# Varying an antibody against a putative cell wall peptidase

The target is a putative NlpC/P60 family cell wall peptidase from Dolichocephalovirinae, or possibly one domain of it. The site spans loops, helices and part of a strand.

Target sequence: MLRSEIVFEARRYLERPTRWTHMGRTITGVDCIGLVCGVADRFQIQYDDISGYSRNPDGRFVDHVKKFMVLREPQTVAPGCAVIFRDNYQPCHIGIISEKYGRHYLIHSSLAKRCVVEEEYDQFWQKRFRCALDFPGVED

Starting antibody Fv: VH: EVQLVQSGAEVKKPGSSVKVSCKASGYTSTDAEYHWVRQAPGQGLEWIGEINSLTGKTNYNQKFKDRATLTVDKSTSTAYMELSSLRSEDTAVYYCARDDIANLYIQGMEIWGQGTLVTVSS VL: DIQMTQSPSSVSASVGDRVTITCKASQGIRNYLAWYQQKPGKSPKLLIYAVGNRASGVPSRFSDSGSGTDFTLTISSLQPEDFATYFCQQDYGVPDTFGGGTKVEIK

The two are predicted to dock like this:
Amino acid sequence: MLRSEIVFEARRYLERPTRWTHMGRTITGVDCIGLVCGVADRFQIQYDDISGYSRNPDGRFVDHVKKFMVLREPQTVAPGCAVIFRDNYQPCHIGIISEKYGRHYLIHSSLAKRCVVEEEYDQFWQKRFRCALDFPGVED
Amino acid sequence: EVQLVQSGAEVKKPGSSVKVSCKASGYTSTDAEYHWVRQAPGQGLEWIGEINSLTGKTNYNQKFKDRATLTVDKSTSTAYMELSSLRSEDTAVYYCARDDIANLYIQGMEIWGQGTLVTVSS
Amino acid sequence: DIQMTQSPSSVSASVGDRVTITCKASQGIRNYLAWYQQKPGKSPKLLIYAVGNRASGVPSRFSDSGSGTDFTLTISSLQPEDFATYFCQQDYGVPDTFGGGTKVEIK
């Protein structure tokens, strides 16, 4: 699958928009990982779904994501990659990088904004960057 | 036992450079964020910058961006801070601090090195 | 840069007293705040992070509160080992910035 196809699928969650829901996994509601899982499902990527997690971070979130995603090398962002962030309002936060107007944007399900949004991948998010991952089989 | 051990005190002349090392031990992962903070005598704490050892990305306090260079040698688990064009105002204790990247919950700078005194005098 | 204004600059108190230290940010920082203790000749020690989260081994007499711009560290019953300087620090924006410090002196 192409990076543009991943971004196109993620952008489907902006249309109404998809609401933030704890453990949501549908077009009507997703949490941060639910968005990534929805994109993975569209491209028939098998994953173990994370269930029973709390809002308190425990470190296991990264280990779960790595089971079905591939750490980028080099650790730079590109359209269609996922990025895991440090975030005080959510125990673990993940979003998908897109591109608009020659700049990187972030598509993510925001608890603070109560829906999926696409906002500039600015210095606030870059400061909180922990790692970048690709969907397996992605092509440039 | 988890610790950060910094290089020893240094006396430098104005216009020269200093490179302070910060060796991490007792960790199972080499992937971390290293922060550098300084404290002039009798003064508060000033953040210099940070480096992500997994990605190589740096964030600098703009005050130091032209003079400070942060690097990491992952093979030895050692972070480095180099400060060039030294002035007497750069006389301070320089601290490193480490945050484990695998741990996603927010913690402050929990583990600190013992500090390195850098004295800049003519 | 986000300025952190800390008060008071010093306080003298007796063992057993309640000590309150305030920290004001020049703009909203949500809960991206930490408190540190520093004793003479030592590196800073993390006390509390992300408002309400005590670091490992920190006694329960240390607590904090606040959000947005106004934050408070409280020592509920001052002990002799609490003689130190205390700093707040924001981790919302670049650069990280620290308050000017509050020196707590035991009478």

HC and LC mark the antibody's heavy and light chains; residues without either label belong to the target. Numbering is sequential along each chain. All structures and effects on binding are a model's presumably sensible guesses, not measurements.

## 1. HC Glu33 to Trp, LC Arg30 to Ile

HC Glu33 forms a salt bridge with Arg130, while LC Arg30 rests against Tyr89 and Phe124. Changing both brings a large predicted loss. The model finds no reliable pose, and neither change can be blamed alone.

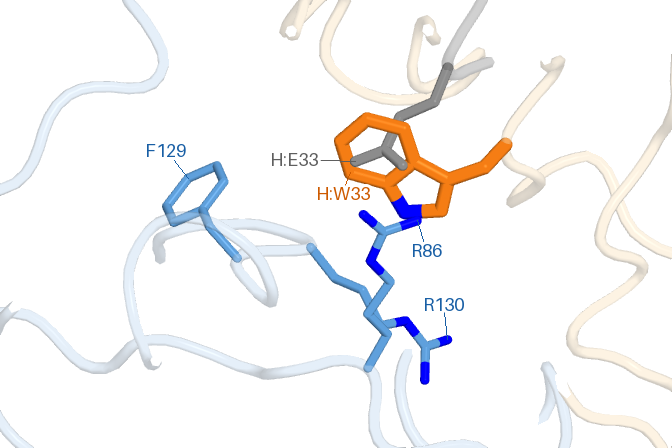
HC Glu33 (gray) to Trp (orange), with target residues Arg86, Phe129 and Arg130 in blue. In every panel, a dashed line is a polar contact in that particular model; the text follows the consensus of the predictions, so the two can differ.

## 2. HC Glu33 to Tyr

Here only the glutamate paired with Arg130 changes. The variant is inferior to the start by the score. Its placement is uncertain, but removing an acid beside arginine is a plausible cost.

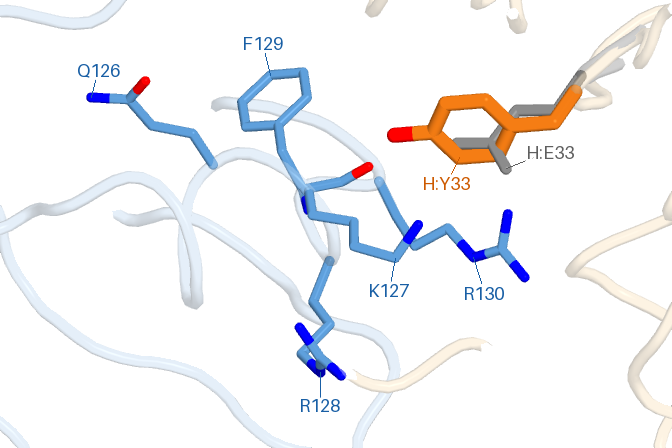
HC Glu33 to Tyr, overlaid on the earlier pose, near Phe129 and Arg130.

## 3. HC Asn52 to Met

HC Asn52 only grazes Phe129 and Arg130. Methionine is predicted to impair binding. No dependable pose emerges, so contacts cannot explain why.

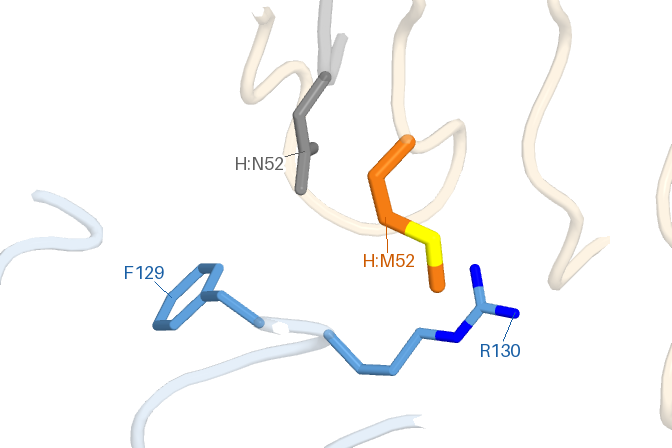
HC Asn52 to Met beside Phe129 and Arg130.

## 4. LC Arg30 to Glu

This change reverses the charge lying against Tyr89 and Phe124. The modelled interaction gets stronger, making this the best design so far. The glutamate hydrogen-bonds to Tyr89, and the LC Asn31 backbone gains a hydrogen bond to Asn88. Together they may secure this target loop.

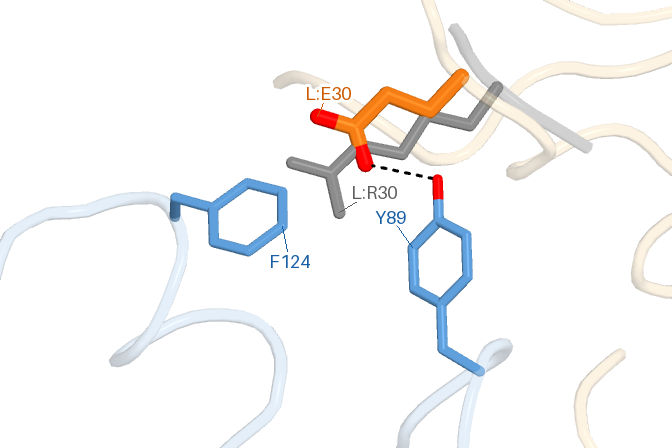
LC Arg30 to Glu with Tyr89 and Phe124.

## 5. HC Thr55 to Ser, HC Ala102 to Glu

HC Thr55 contacts Gln75 and Phe129; HC Ala102 scarcely reaches Gly59 and Val62. The pair yields a predicted gain, and both carry forward. Serine retains only the Gln75 contact. Glutamate lies against Val62 and forms a salt bridge with Lys66, perhaps offsetting repulsion from nearby Asp63. Either change could be responsible.

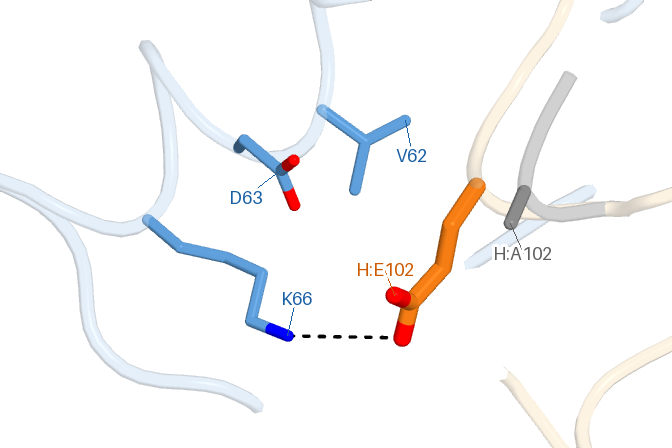
HC Ala102 to Glu among Val62, Asp63 and Lys66.

## 6. HC Glu33 to Tyr

Tyrosine again replaces Arg130's salt-bridge partner, now in the updated design. The modelled interaction gets weaker. Tyrosine hydrogen-bonds to the Phe129 backbone, and the HC Asp100 backbone to Arg130, but these bonds apparently cannot replace the charge pair.

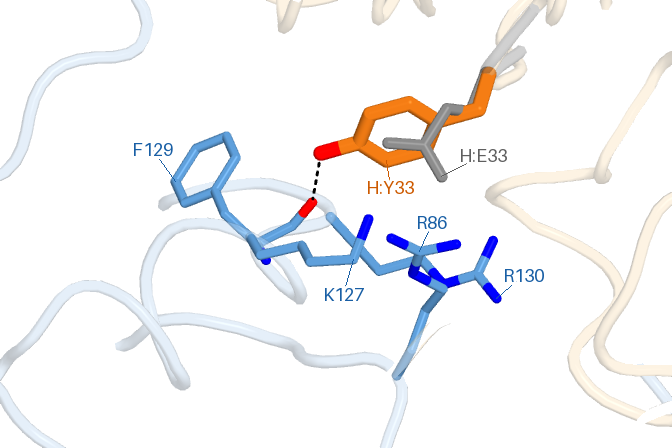
HC Glu33 to Tyr with Arg86, Phe129 and Arg130.

## 7. LC Gly93 to Trp

LC Gly93 just brushes Lys127. Predicted binding is essentially unchanged, so glycine stays. Tryptophan reaches Gln123 and Phe124 while LC Glu30 loses its packing against Tyr89, possibly an even trade.

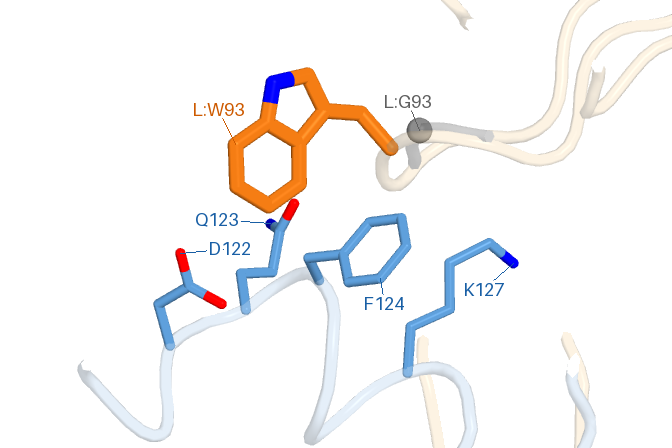
LC Gly93 to Trp near Gln123, Phe124 and Lys127.

## 8. HC Glu33 to Asp, HC Leu104 to Phe

HC Glu33 pairs with Arg130, and HC Leu104 sits against Cys92 and Arg130. The result is a predicted loss. The shorter acid pairs with Arg86 instead. Phenylalanine adds contacts with Gly59 and Val62, but HC Ile101 and HC Glu102 lose packing. Reduced reach or crowding could be the cause.

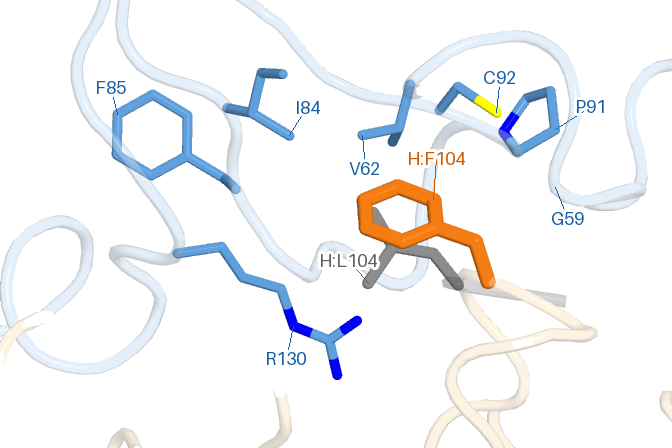
HC Leu104 to Phe with Gly59, Val62, Cys92 and Arg130.

## 9. HC Leu104 to Trp, LC Asp91 to Gln

HC Leu104 touches Cys92 and Arg130; LC Asp91 makes a salt bridge with Arg86 and hydrogen-bonds through its backbone to Arg128. By the score, this variant is inferior. Tryptophan contacts Pro57 and Cys92 and bonds to the Gly59 backbone. Neutral glutamine keeps the Arg128 bond but loses the salt bridge. That loss, or the added bulk, may be responsible.

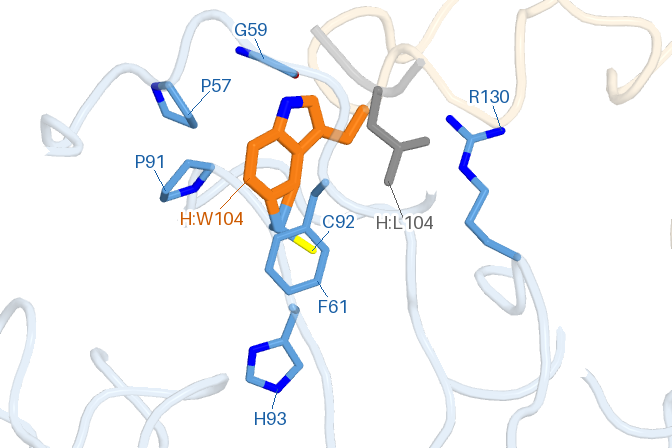
HC Leu104 to Trp with Pro57, Gly59 and Cys92.

## 10. LC Ala50 to Leu

LC Ala50 nestles against Asn88. Leucine is predicted to impair binding. It still meets Asn88, but LC Asn31 loses its backbone bond there, and LC Glu30 and LC Tyr32 lose packing against Tyr89. The larger side chain probably disturbs its neighbors.

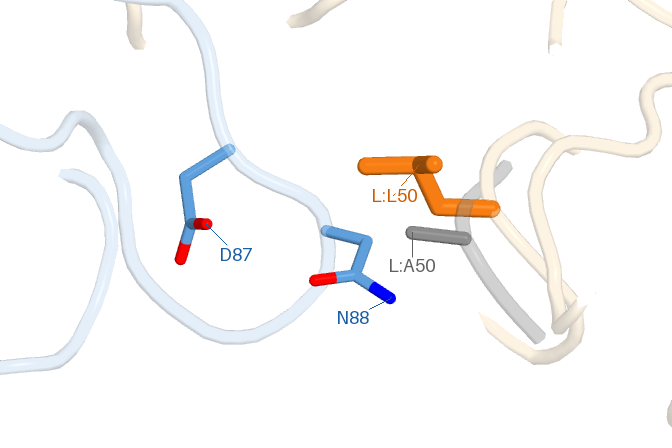
LC Ala50 to Leu beside Asp87 and Asn88.

## 11. HC Ile101 to Val, LC Glu30 to Asp

HC Ile101 leans on Arg130, and LC Glu30 hydrogen-bonds to Tyr89. With both shortened, the modelled interaction gets much weaker. Valine still touches Arg130, but aspartate finds no stable partner. The pose shifts, and HC Glu33 and HC Asn52 lose their bonds to Arg130. Even conservative changes can apparently unsettle the wider interface.

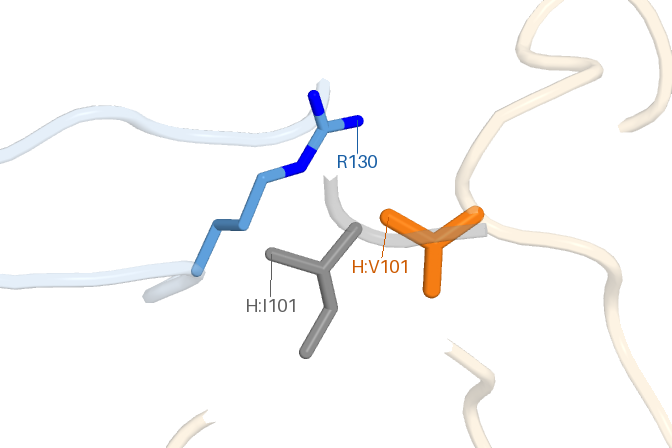
HC Ile101 to Val beside Arg130.

## 12. HC Ile106 to Tyr

In the best design so far, HC Ile106 has no consistent target contact. Tyrosine is predicted to improve binding and is kept. It settles against Arg86, plausibly because aromatic rings suit arginine's flat, charged group. HC Glu102 also trades its Lys66 salt bridge for contact with Arg60 and hydrogen bonds to the Val62 and Asp63 backbones, which may contribute.

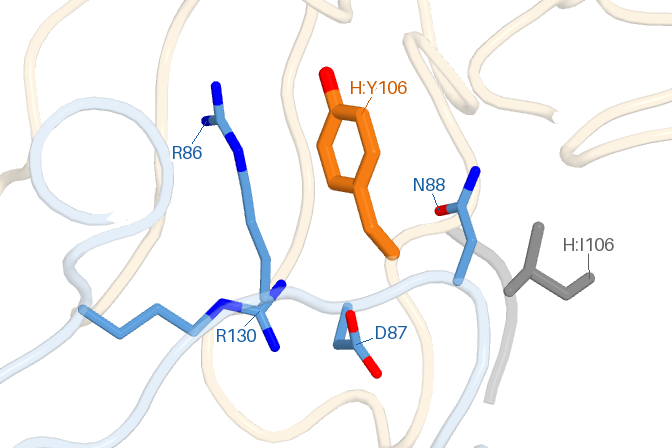
HC Ile106 to Tyr near Arg86 and Asn88, with the old binder overlaid on the new pose.

## 13. HC Tyr105 to Asp, LC Tyr32 to Ser

HC Tyr105 touches Asn88. LC Tyr32 hydrogen-bonds to Asp87 and contacts Asn88, Tyr89, Phe124 and Arg128. A large predicted loss follows, with no trustworthy pose. Removing both rings probably strips away important packing, though their separate roles remain unknown.

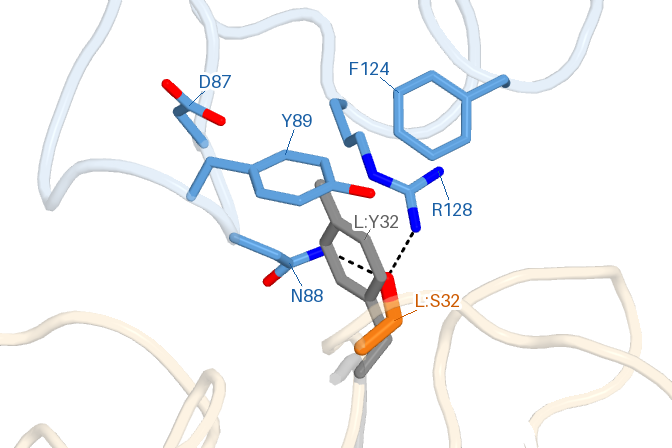
LC Tyr32 to Ser among Asp87, Asn88, Tyr89, Phe124 and Arg128.

## 14. HC Ser55 to Asn

HC Ser55 rests on Gln75. The variant is far inferior by the score. Asparagine touches both Gln75 and Phe129, but HC Lys57 loses Phe129, HC Glu102 loses Arg60, and HC Glu33 loses a salt bridge it had acquired with Arg86. The larger residue may displace more useful contacts.

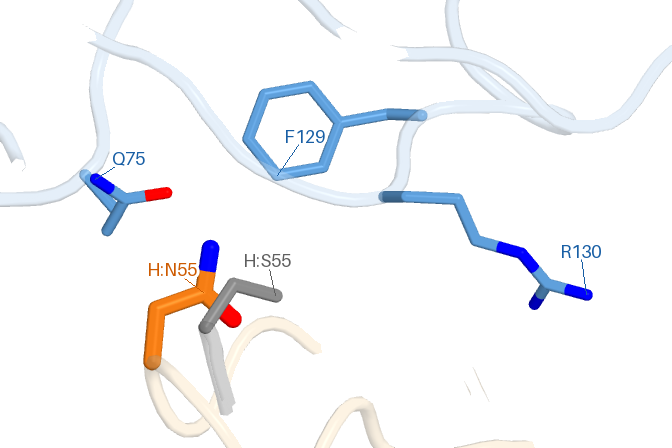
HC Ser55 to Asn with Gln75 and Phe129.

## What this target wants

Variant 12 is the overall best, combining LC Arg30 to Glu, HC Thr55 to Ser, HC Ala102 to Glu and HC Ile106 to Tyr. Its predicted gain over the start is large, and its interface is modelled with moderate confidence.

Final sequence: VH: EVQLVQSGAEVKKPGSSVKVSCKASGYTSTDAEYHWVRQAPGQGLEWIGEINSLSGKTNYNQKFKDRATLTVDKSTSTAYMELSSLRSEDTAVYYCARDDIENLYYQGMEIWGQGTLVTVSS VL: DIQMTQSPSSVSASVGDRVTITCKASQGIENYLAWYQQKPGKSPKLLIYAVGNRASGVPSRFSDSGSGTDFTLTISSLQPEDFATYFCQQDYGVPDTFGGGTKVEIK

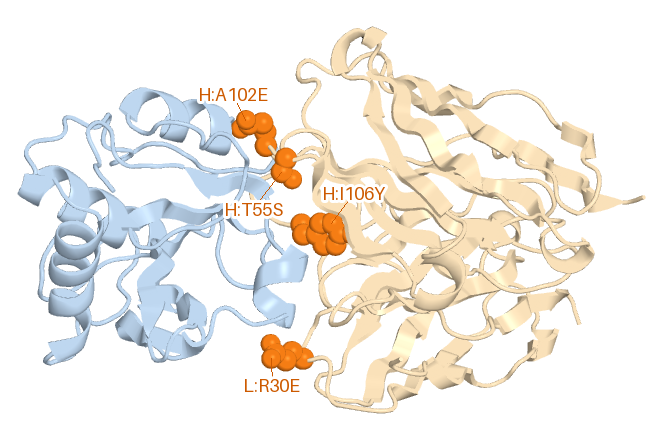
The final complex, with the target pale blue, the binder pale orange and changed side chains as orange spheres.

The predictions favor acids facing Arg86, Lys127 and Arg130, supplied by HC Glu33, HC Glu50, HC Asp99 and LC Asp96. Along the loop from Arg86 to Tyr89, they favor tyrosine at HC 106 and glutamate at LC 30, and probably the rings of LC Tyr32 and HC Tyr105. HC Glu102 is supported only in combination with HC Ser55.

They also favor keeping HC Asn52 and small side chains at HC 55 and LC 50. The changes to avoid are aromatics at HC 33 and, less certainly because they came in pairs, larger rings at HC 104 or shorter acids at HC 33 and LC 30. Added contacts often bring no predicted gain when existing ones are lost.